# Side-chain changes in a minibinder against a family I36 peptidase inhibitor

The target is a peptidase inhibitor family I36 protein from Streptosporangiales, or possibly one domain of it. Its site combines strands and loops, and faces helices 1 and 4 of an 87-residue minibinder.

Target sequence: MRFLSITLATAASVVAFAAPSFASTATVQETAHLTAAGTTYYTAYSAKDMIDCKAGRLCLYTAPNFRGMQVSWPAGNYTPDFTKIKCASGYCQTNGDFNDEASSWANNSTGMRYCVSRDIGGGGWDNSMPNLTQGNFGAGYDGQASSLSFQGCP

Starting binder sequence: QINSFAFMRAMAEVLMKQAGNLTEEEIEKKIKEVLEEFGVDVNSPEAQELIKRLMDAWKKYKSGKISFDEYSILVNKALGDFDDLVN

A model of the two together, with the target as the first chain:
Amino acid sequence: MRFLSITLATAASVVAFAAPSFASTATVQETAHLTAAGTTYYTAYSAKDMIDCKAGRLCLYTAPNFRGMQVSWPAGNYTPDFTKIKCASGYCQTNGDFNDEASSWANNSTGMRYCVSRDIGGGGWDNSMPNLTQGNFGAGYDGQASSLSFQGCP
Amino acid sequence: QINSFAFMRAMAEVLMKQAGNLTEEEIEKKIKEVLEEFGVDVNSPEAQELIKRLMDAWKKYKSGKISFDEYSILVNKALGDFDDLVN
């Protein structure tokens, strides 16, 4: 049965499942955020299951292996100061914001290089997240990211 | 339902790696082939809208009207919107 009677969500119409790129995923409620700079990101939460990184987005997670709080950016969006991203209770350790929280990442976008940086506004170190790759941040980077950018990434 | 990561990889091969070396006819054919590979009915309204958005972006990029970064944003938006509709 062809899954993609996609247009199923349209008035006219109807099926497959695609395996997610992760071992297990949850359907989660997203909250959209529009910043003063005109950029968009989404937040989503899962108690234990992986959260799928949607197509065309860069995703960061507070826990290893794509778990915890997810923050995702449609390609072309960015956030220079993770202290502006507030966390739901229990998902972030310090001040209740996303600064110094990211432990894993998934880049399900193409053509857009993304990196996180240690410092707000960029700087310190940069950690590149190549297109269509995913992983856990290494020991020297885990829990230290403070900003996201694609401009000037190595 | 389609595997989002695998779908994006297949589309990236066509739309990012091969796009500069293909004719308009060739790239449209390859987009349809990827859609068919993932079980997508290319005649569905969602698939037709995706194809139109991708071809428009590619034409603008190929003619020099938009940069590669602008092209990449449009491609990711079109693929993301399509993926949201089918998943």

The site includes the target's Asn107 to Met112 stretch, along with Ala55, Gly56, Ala75, Gly76 and Leu132. Every structure here, and every gain, loss or lack of effect, is computed rather than measured. Each candidate makes one change to the parent sequence, meaning the best binder so far, and is compared with it.

## Arginine in place of Ser72

How does arginine fare in place of Ser72, on helix 4?

It is strongly disfavored by the calculation. Serine rests against the target's Gly111 and Met112, whereas arginine keeps only Gly111, hydrogen-bonding to its backbone. The binder shifts, its Phe68 leaves target Gly111, and its Asp84 gains a salt bridge to target Arg57. The long side chain probably does not fit, and serine stays.

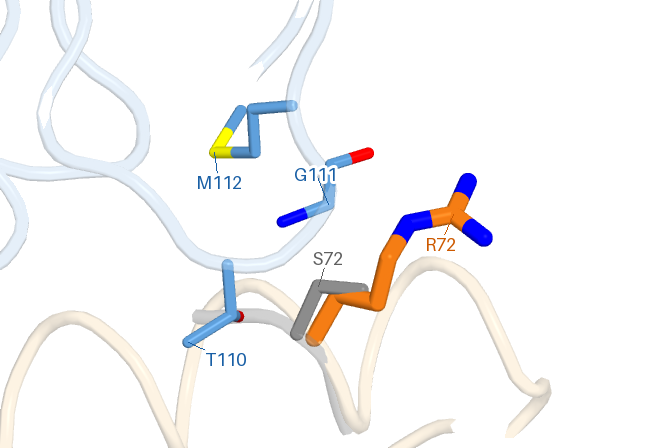
Arginine (orange) in place of Ser72 (gray), with target Thr110, Gly111 and Met112 (blue). In every panel, a dashed line is a polar contact in that particular model; some don't hold up in repeat predictions, and the text doesn't count them.

## Tryptophan in place of Ser72

What about tryptophan at the same position?

This change is predicted to impair binding greatly and is dropped. The ring keeps serine's partners and adds target Ala75, Gly76 and Tyr114, but the binder moves. The added contacts apparently cannot repay the cost of accommodating such bulk.

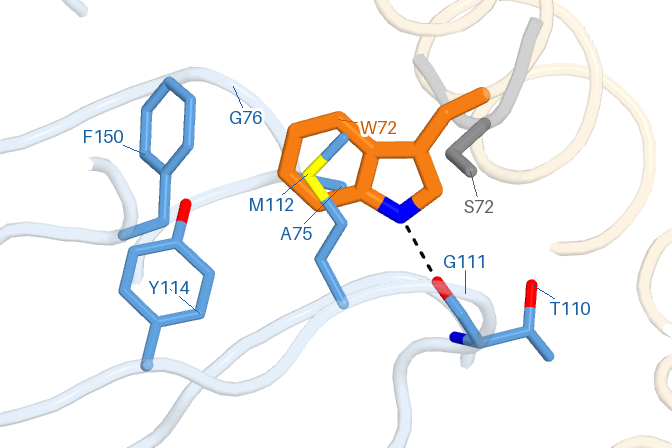
Tryptophan in place of Ser72, with target residues including Ala75, Gly76, Gly111, Met112 and Tyr114.

## Glycine in place of Asn3

Does glycine in place of Asn3, in the binder's opening loop, make a difference?

The computed effect is neutral. Although the binder's placement shifts, neither residue makes lasting contact with the target. Asn3 remains.

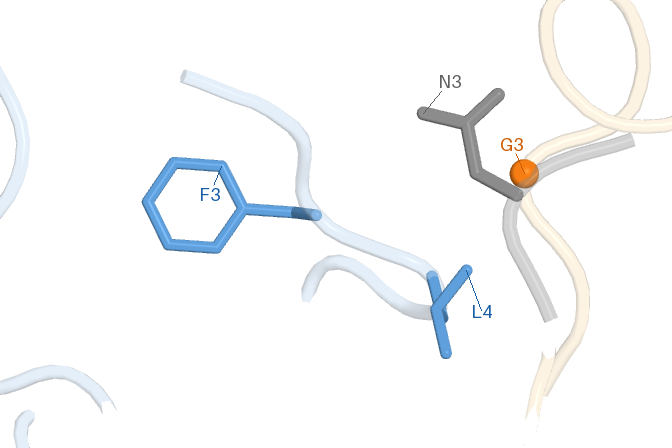
Glycine in place of Asn3, with the old binder overlaid on the new pose beside target Phe3 and Leu4.

## Valine in place of Asn76

What follows from valine in place of Asn76, on helix 4?

The change is computed to be highly unfavorable and is not kept. Asparagine nestles among target Gly56, Ala75, Ser109 and Thr110, and hydrogen-bonds to the Thr110 backbone. Valine's side chain cannot form that bond, a plausible cause, though this candidate yields no reliable arrangement to inspect.

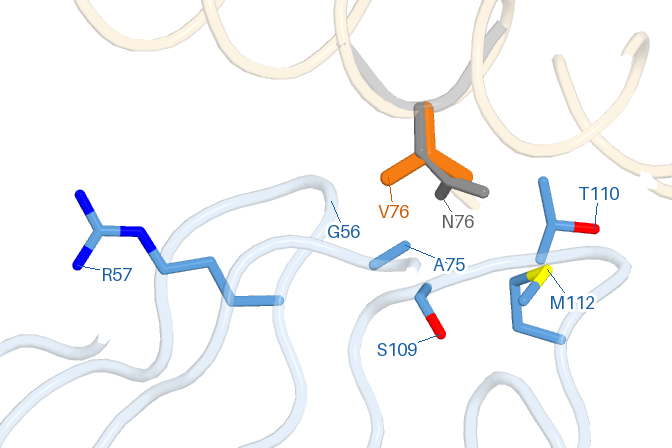
Valine in place of Asn76, overlaid on the parent's pose, with target residues including Gly56, Ala75, Ser109 and Thr110.

## Isoleucine in place of Gly80

How does helix 4 take isoleucine in place of Gly80?

The calculation strongly disfavors it, so glycine stays. Gly80 only grazes target Ala55, and with isoleucine the binder cannot be placed with confidence. There may be no room for a branched side chain here.

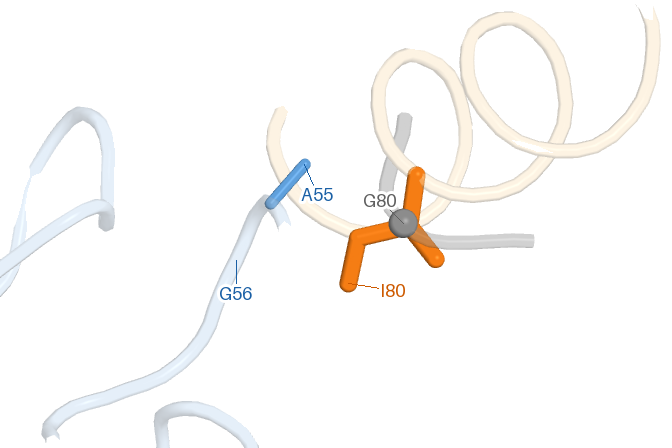
Isoleucine in place of Gly80, with target Ala55 and Gly56.

## Methionine in place of Phe5

What does methionine do in place of Phe5, on helix 1?

It is predicted to impair binding and is set aside. Both residues lie against target Asn108 and Leu132, but with methionine the binder shifts. Its Ser4 loses a hydrogen bond to target Asn108, and its Met16 and Phe68 leave target Gly111. The rigid ring may position the binder better than a flexible chain does.

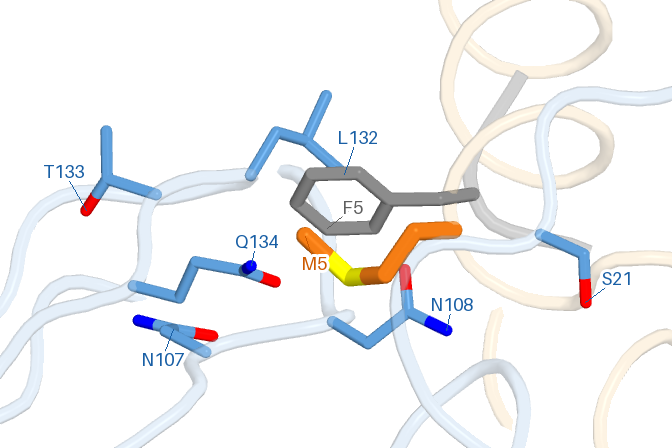
Methionine in place of Phe5, with target residues including Asn107, Asn108, Leu132 and Thr133.

## Isoleucine in place of Gln1

Does isoleucine in place of Gln1, at the binder's amino terminus, matter?

Predicted binding is about the same. Glutamine brushes target Phe17, while isoleucine meets target Phe66 in a shifted complex where binder Phe5 also reaches target Asn107. These contacts bring no clear advantage, and Gln1 is retained.

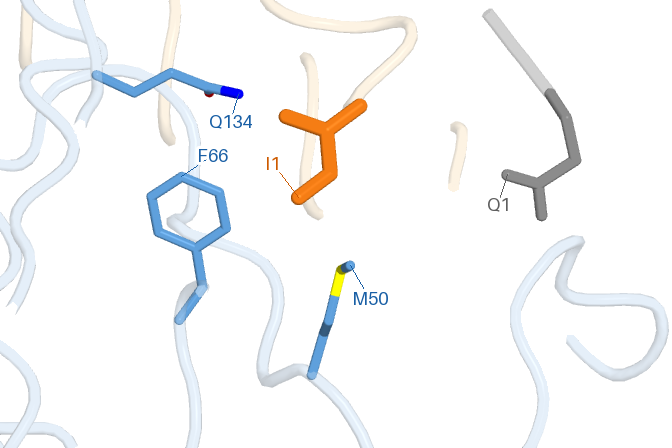
Isoleucine in place of Gln1, with the old binder overlaid on the new pose beside target Met50, Phe66 and Gln134.

## Alanine in place of Ser72

What happens with alanine in place of Ser72?

It is favored by the calculation and enters the parent sequence. Of serine's two target partners, Gly111 and Met112, alanine keeps Gly111 in this model. The binder resettles, bringing its Phe5 onto target Asn107 and its Met8 onto target Leu132. Together with the arginine and tryptophan results, this suggests that a small nonpolar group best suits the close approach to the target's glycine.

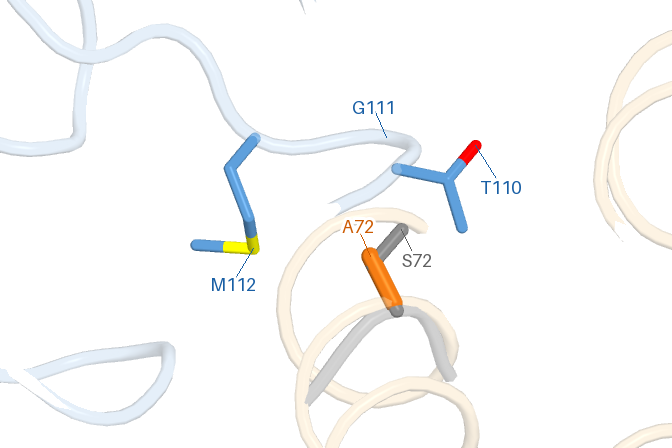
Alanine in place of Ser72, with target Thr110, Gly111 and Met112.

## Valine in place of Ser4

How does valine compare with Ser4, on helix 1?

Valine is computed to be unfavorable, and serine stays. A hydrogen bond to target Asn108 gives way to nonpolar contact with target Ala55. Binder Phe5, Met8 and Ala12 lose target Asn107, Leu132 and Thr110, respectively. Binder Met8 gains target Thr110, and binder Asp84 forms a salt bridge with target Lys54, but these seem not to compensate.

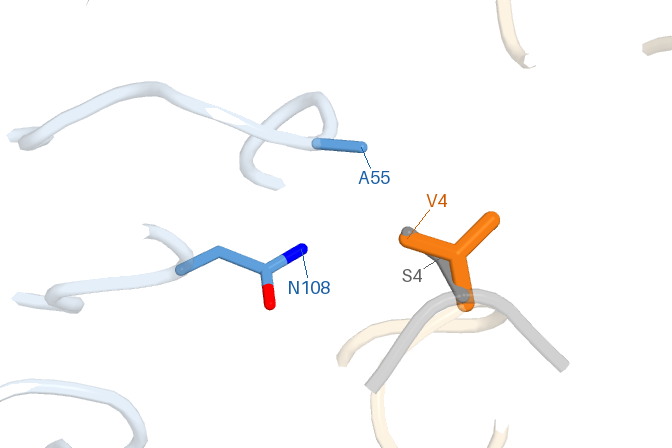
Valine in place of Ser4, with target Ala55 and Asn108.

## Arginine in place of Lys52

What is the effect of arginine in place of Lys52, on helix 3?

The calculation is essentially indifferent. Both residues are positive and neither steadily touches the target. Binder Ile73 picks up target Phe150, but the parent sequence stands.

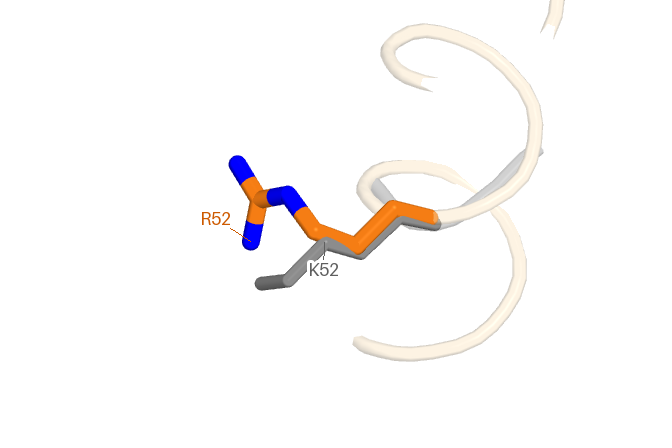
Arginine in place of Lys52, with no target residue near enough to draw.

## Alanine in place of Asn76

How does a candidate with alanine in place of Asn76 fare?

Binding is predicted to be severely impaired, so asparagine remains. Alanine cannot reproduce the hydrogen bond to the target's Thr110 backbone, and offers less surface to target Gly56, Ala75 and Ser109. As with valine, no dependable complex emerges, suggesting that the amide itself matters.

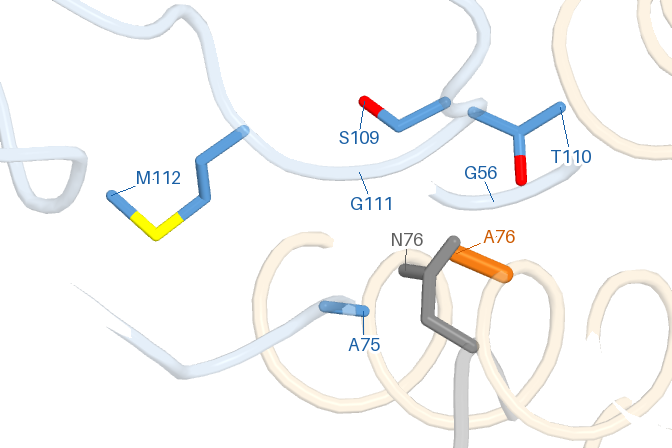
Alanine in place of Asn76, with target residues including Gly56, Ala75, Ser109 and Thr110.

## Glutamate in place of Ser4

What comes of glutamate in place of Ser4?

This candidate is heavily disfavored by the calculation and is discarded. Serine's hydrogen bond to target Asn108 is lost, the binder moves, and glutamate ends up near target Asp52. Repulsion between the two negative charges probably adds to the cost.

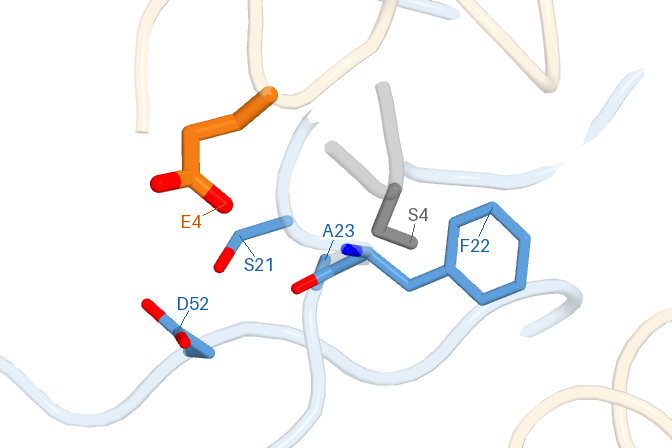
Glutamate in place of Ser4, with the old binder overlaid on the new pose beside target Ser21, Phe22, Ala23 and Asp52.

## Isoleucine in place of Met16

How does helix 1 take isoleucine in place of Met16?

The change is predicted to improve binding and is carried forward. Both residues sit against target Thr110 and Gly111, so the contacts do not explain the gain. Possibly the less flexible isoleucine gives up less freedom on meeting this loop.

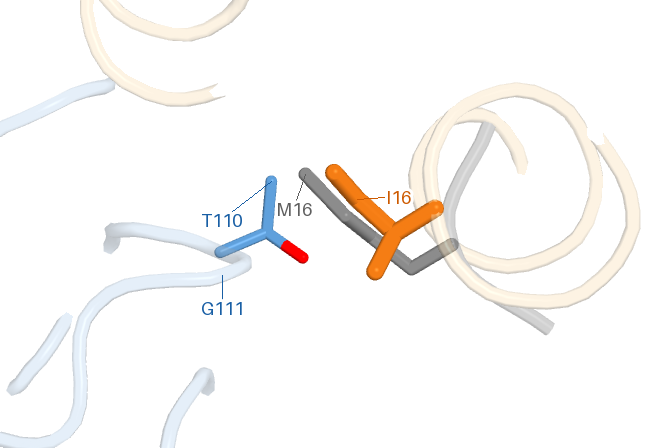
Isoleucine in place of Met16, with target Thr110 and Gly111.

## Leucine in place of Asp83

What does leucine do in place of Asp83, on helix 4?

It is computed to be favorable and joins the parent sequence. Aspartate rests on target Ala55, which leucine only skims, so added contact is not the explanation. Removing a charge from beside a nonpolar methyl group may help, as may leucine's greater tendency to form helices.

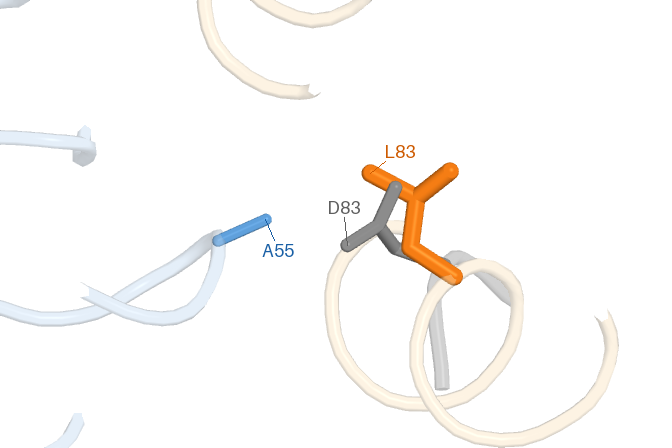
Leucine in place of Asp83, with target Ala55.

## Aspartate in place of Ser4

What happens with aspartate in place of Ser4?

The calculation disfavors it, and serine is kept. Aspartate makes only glancing contact with target Ala55 and Asn108, without serine's hydrogen bond. Binder Phe5 also loses target Asn107, and binder Met8 loses target Asn108. All three replacements for Ser4 give up the same bond, which suggests that its small hydroxyl is what suits this spot.

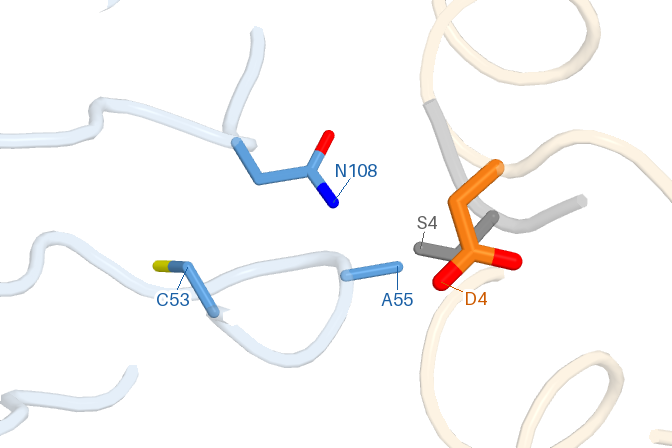
Aspartate in place of Ser4, with target Cys53, Ala55 and Asn108.

## Lysine in place of Pro45

Does lysine in place of Pro45, on helix 3, alter the picture?

The prediction is little changed, and proline stays. Neither residue holds a contact with the target. Binder Ala72 loses a contact with target Met112 that is present in the current parent, without evident cost.

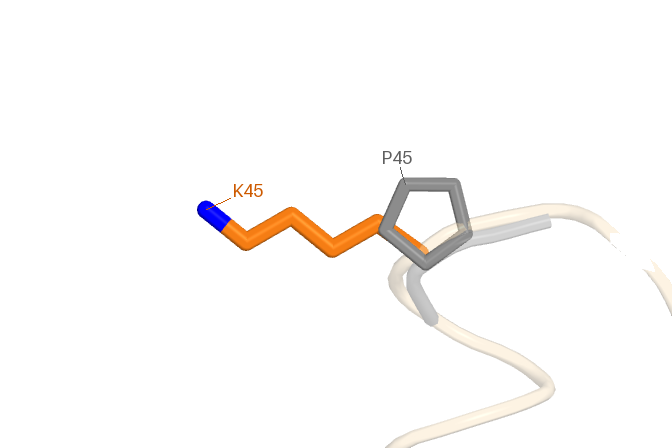
Lysine in place of Pro45, with no target residue near enough to draw.

## The resulting design and what the target wants

The best design has alanine in place of Ser72, isoleucine in place of Met16 and leucine in place of Asp83. It is strongly favored over the start by the calculation, and its interface is predicted with confidence.

Final binder sequence: QINSFAFMRAMAEVLIKQAGNLTEEEIEKKIKEVLEEFGVDVNSPEAQELIKRLMDAWKKYKSGKISFDEYAILVNKALGDFLDLVN

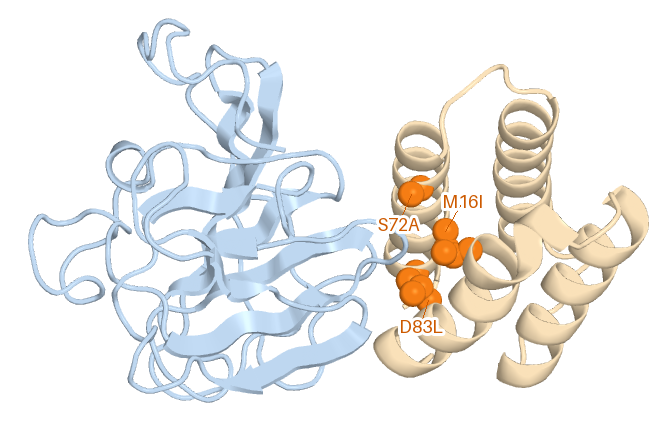
The final complex, with the target pale blue, the binder pale orange and side chains that differ from the start as orange spheres.

On binder helix 1, the predictions favor a small hydroxyl at position 4 for the bond to target Asn108, an aromatic ring at 5 against target Asn108 and Leu132, and isoleucine over methionine at 16. Binder Met8 and Ala12 add nonpolar contacts, and binder Arg9 hydrogen-bonds to the target's Leu132 backbone, though alternatives to these three are untested.

On helix 4, they favor a small nonpolar residue at 72, asparagine at 76 for the target's Thr110 backbone, glycine over isoleucine at 80, and leucine over aspartate at 83. Binder Phe68 and Ile73 cover target Gly111 and Met112, and binder Asp69 hydrogen-bonds to target Gln151, again with no alternatives tried.

The predictions argue against bulk at binder positions 72 and 80, negative charge at 4, and trading the hydrogen bonds of Ser4 or Asn76 for nonpolar side chains.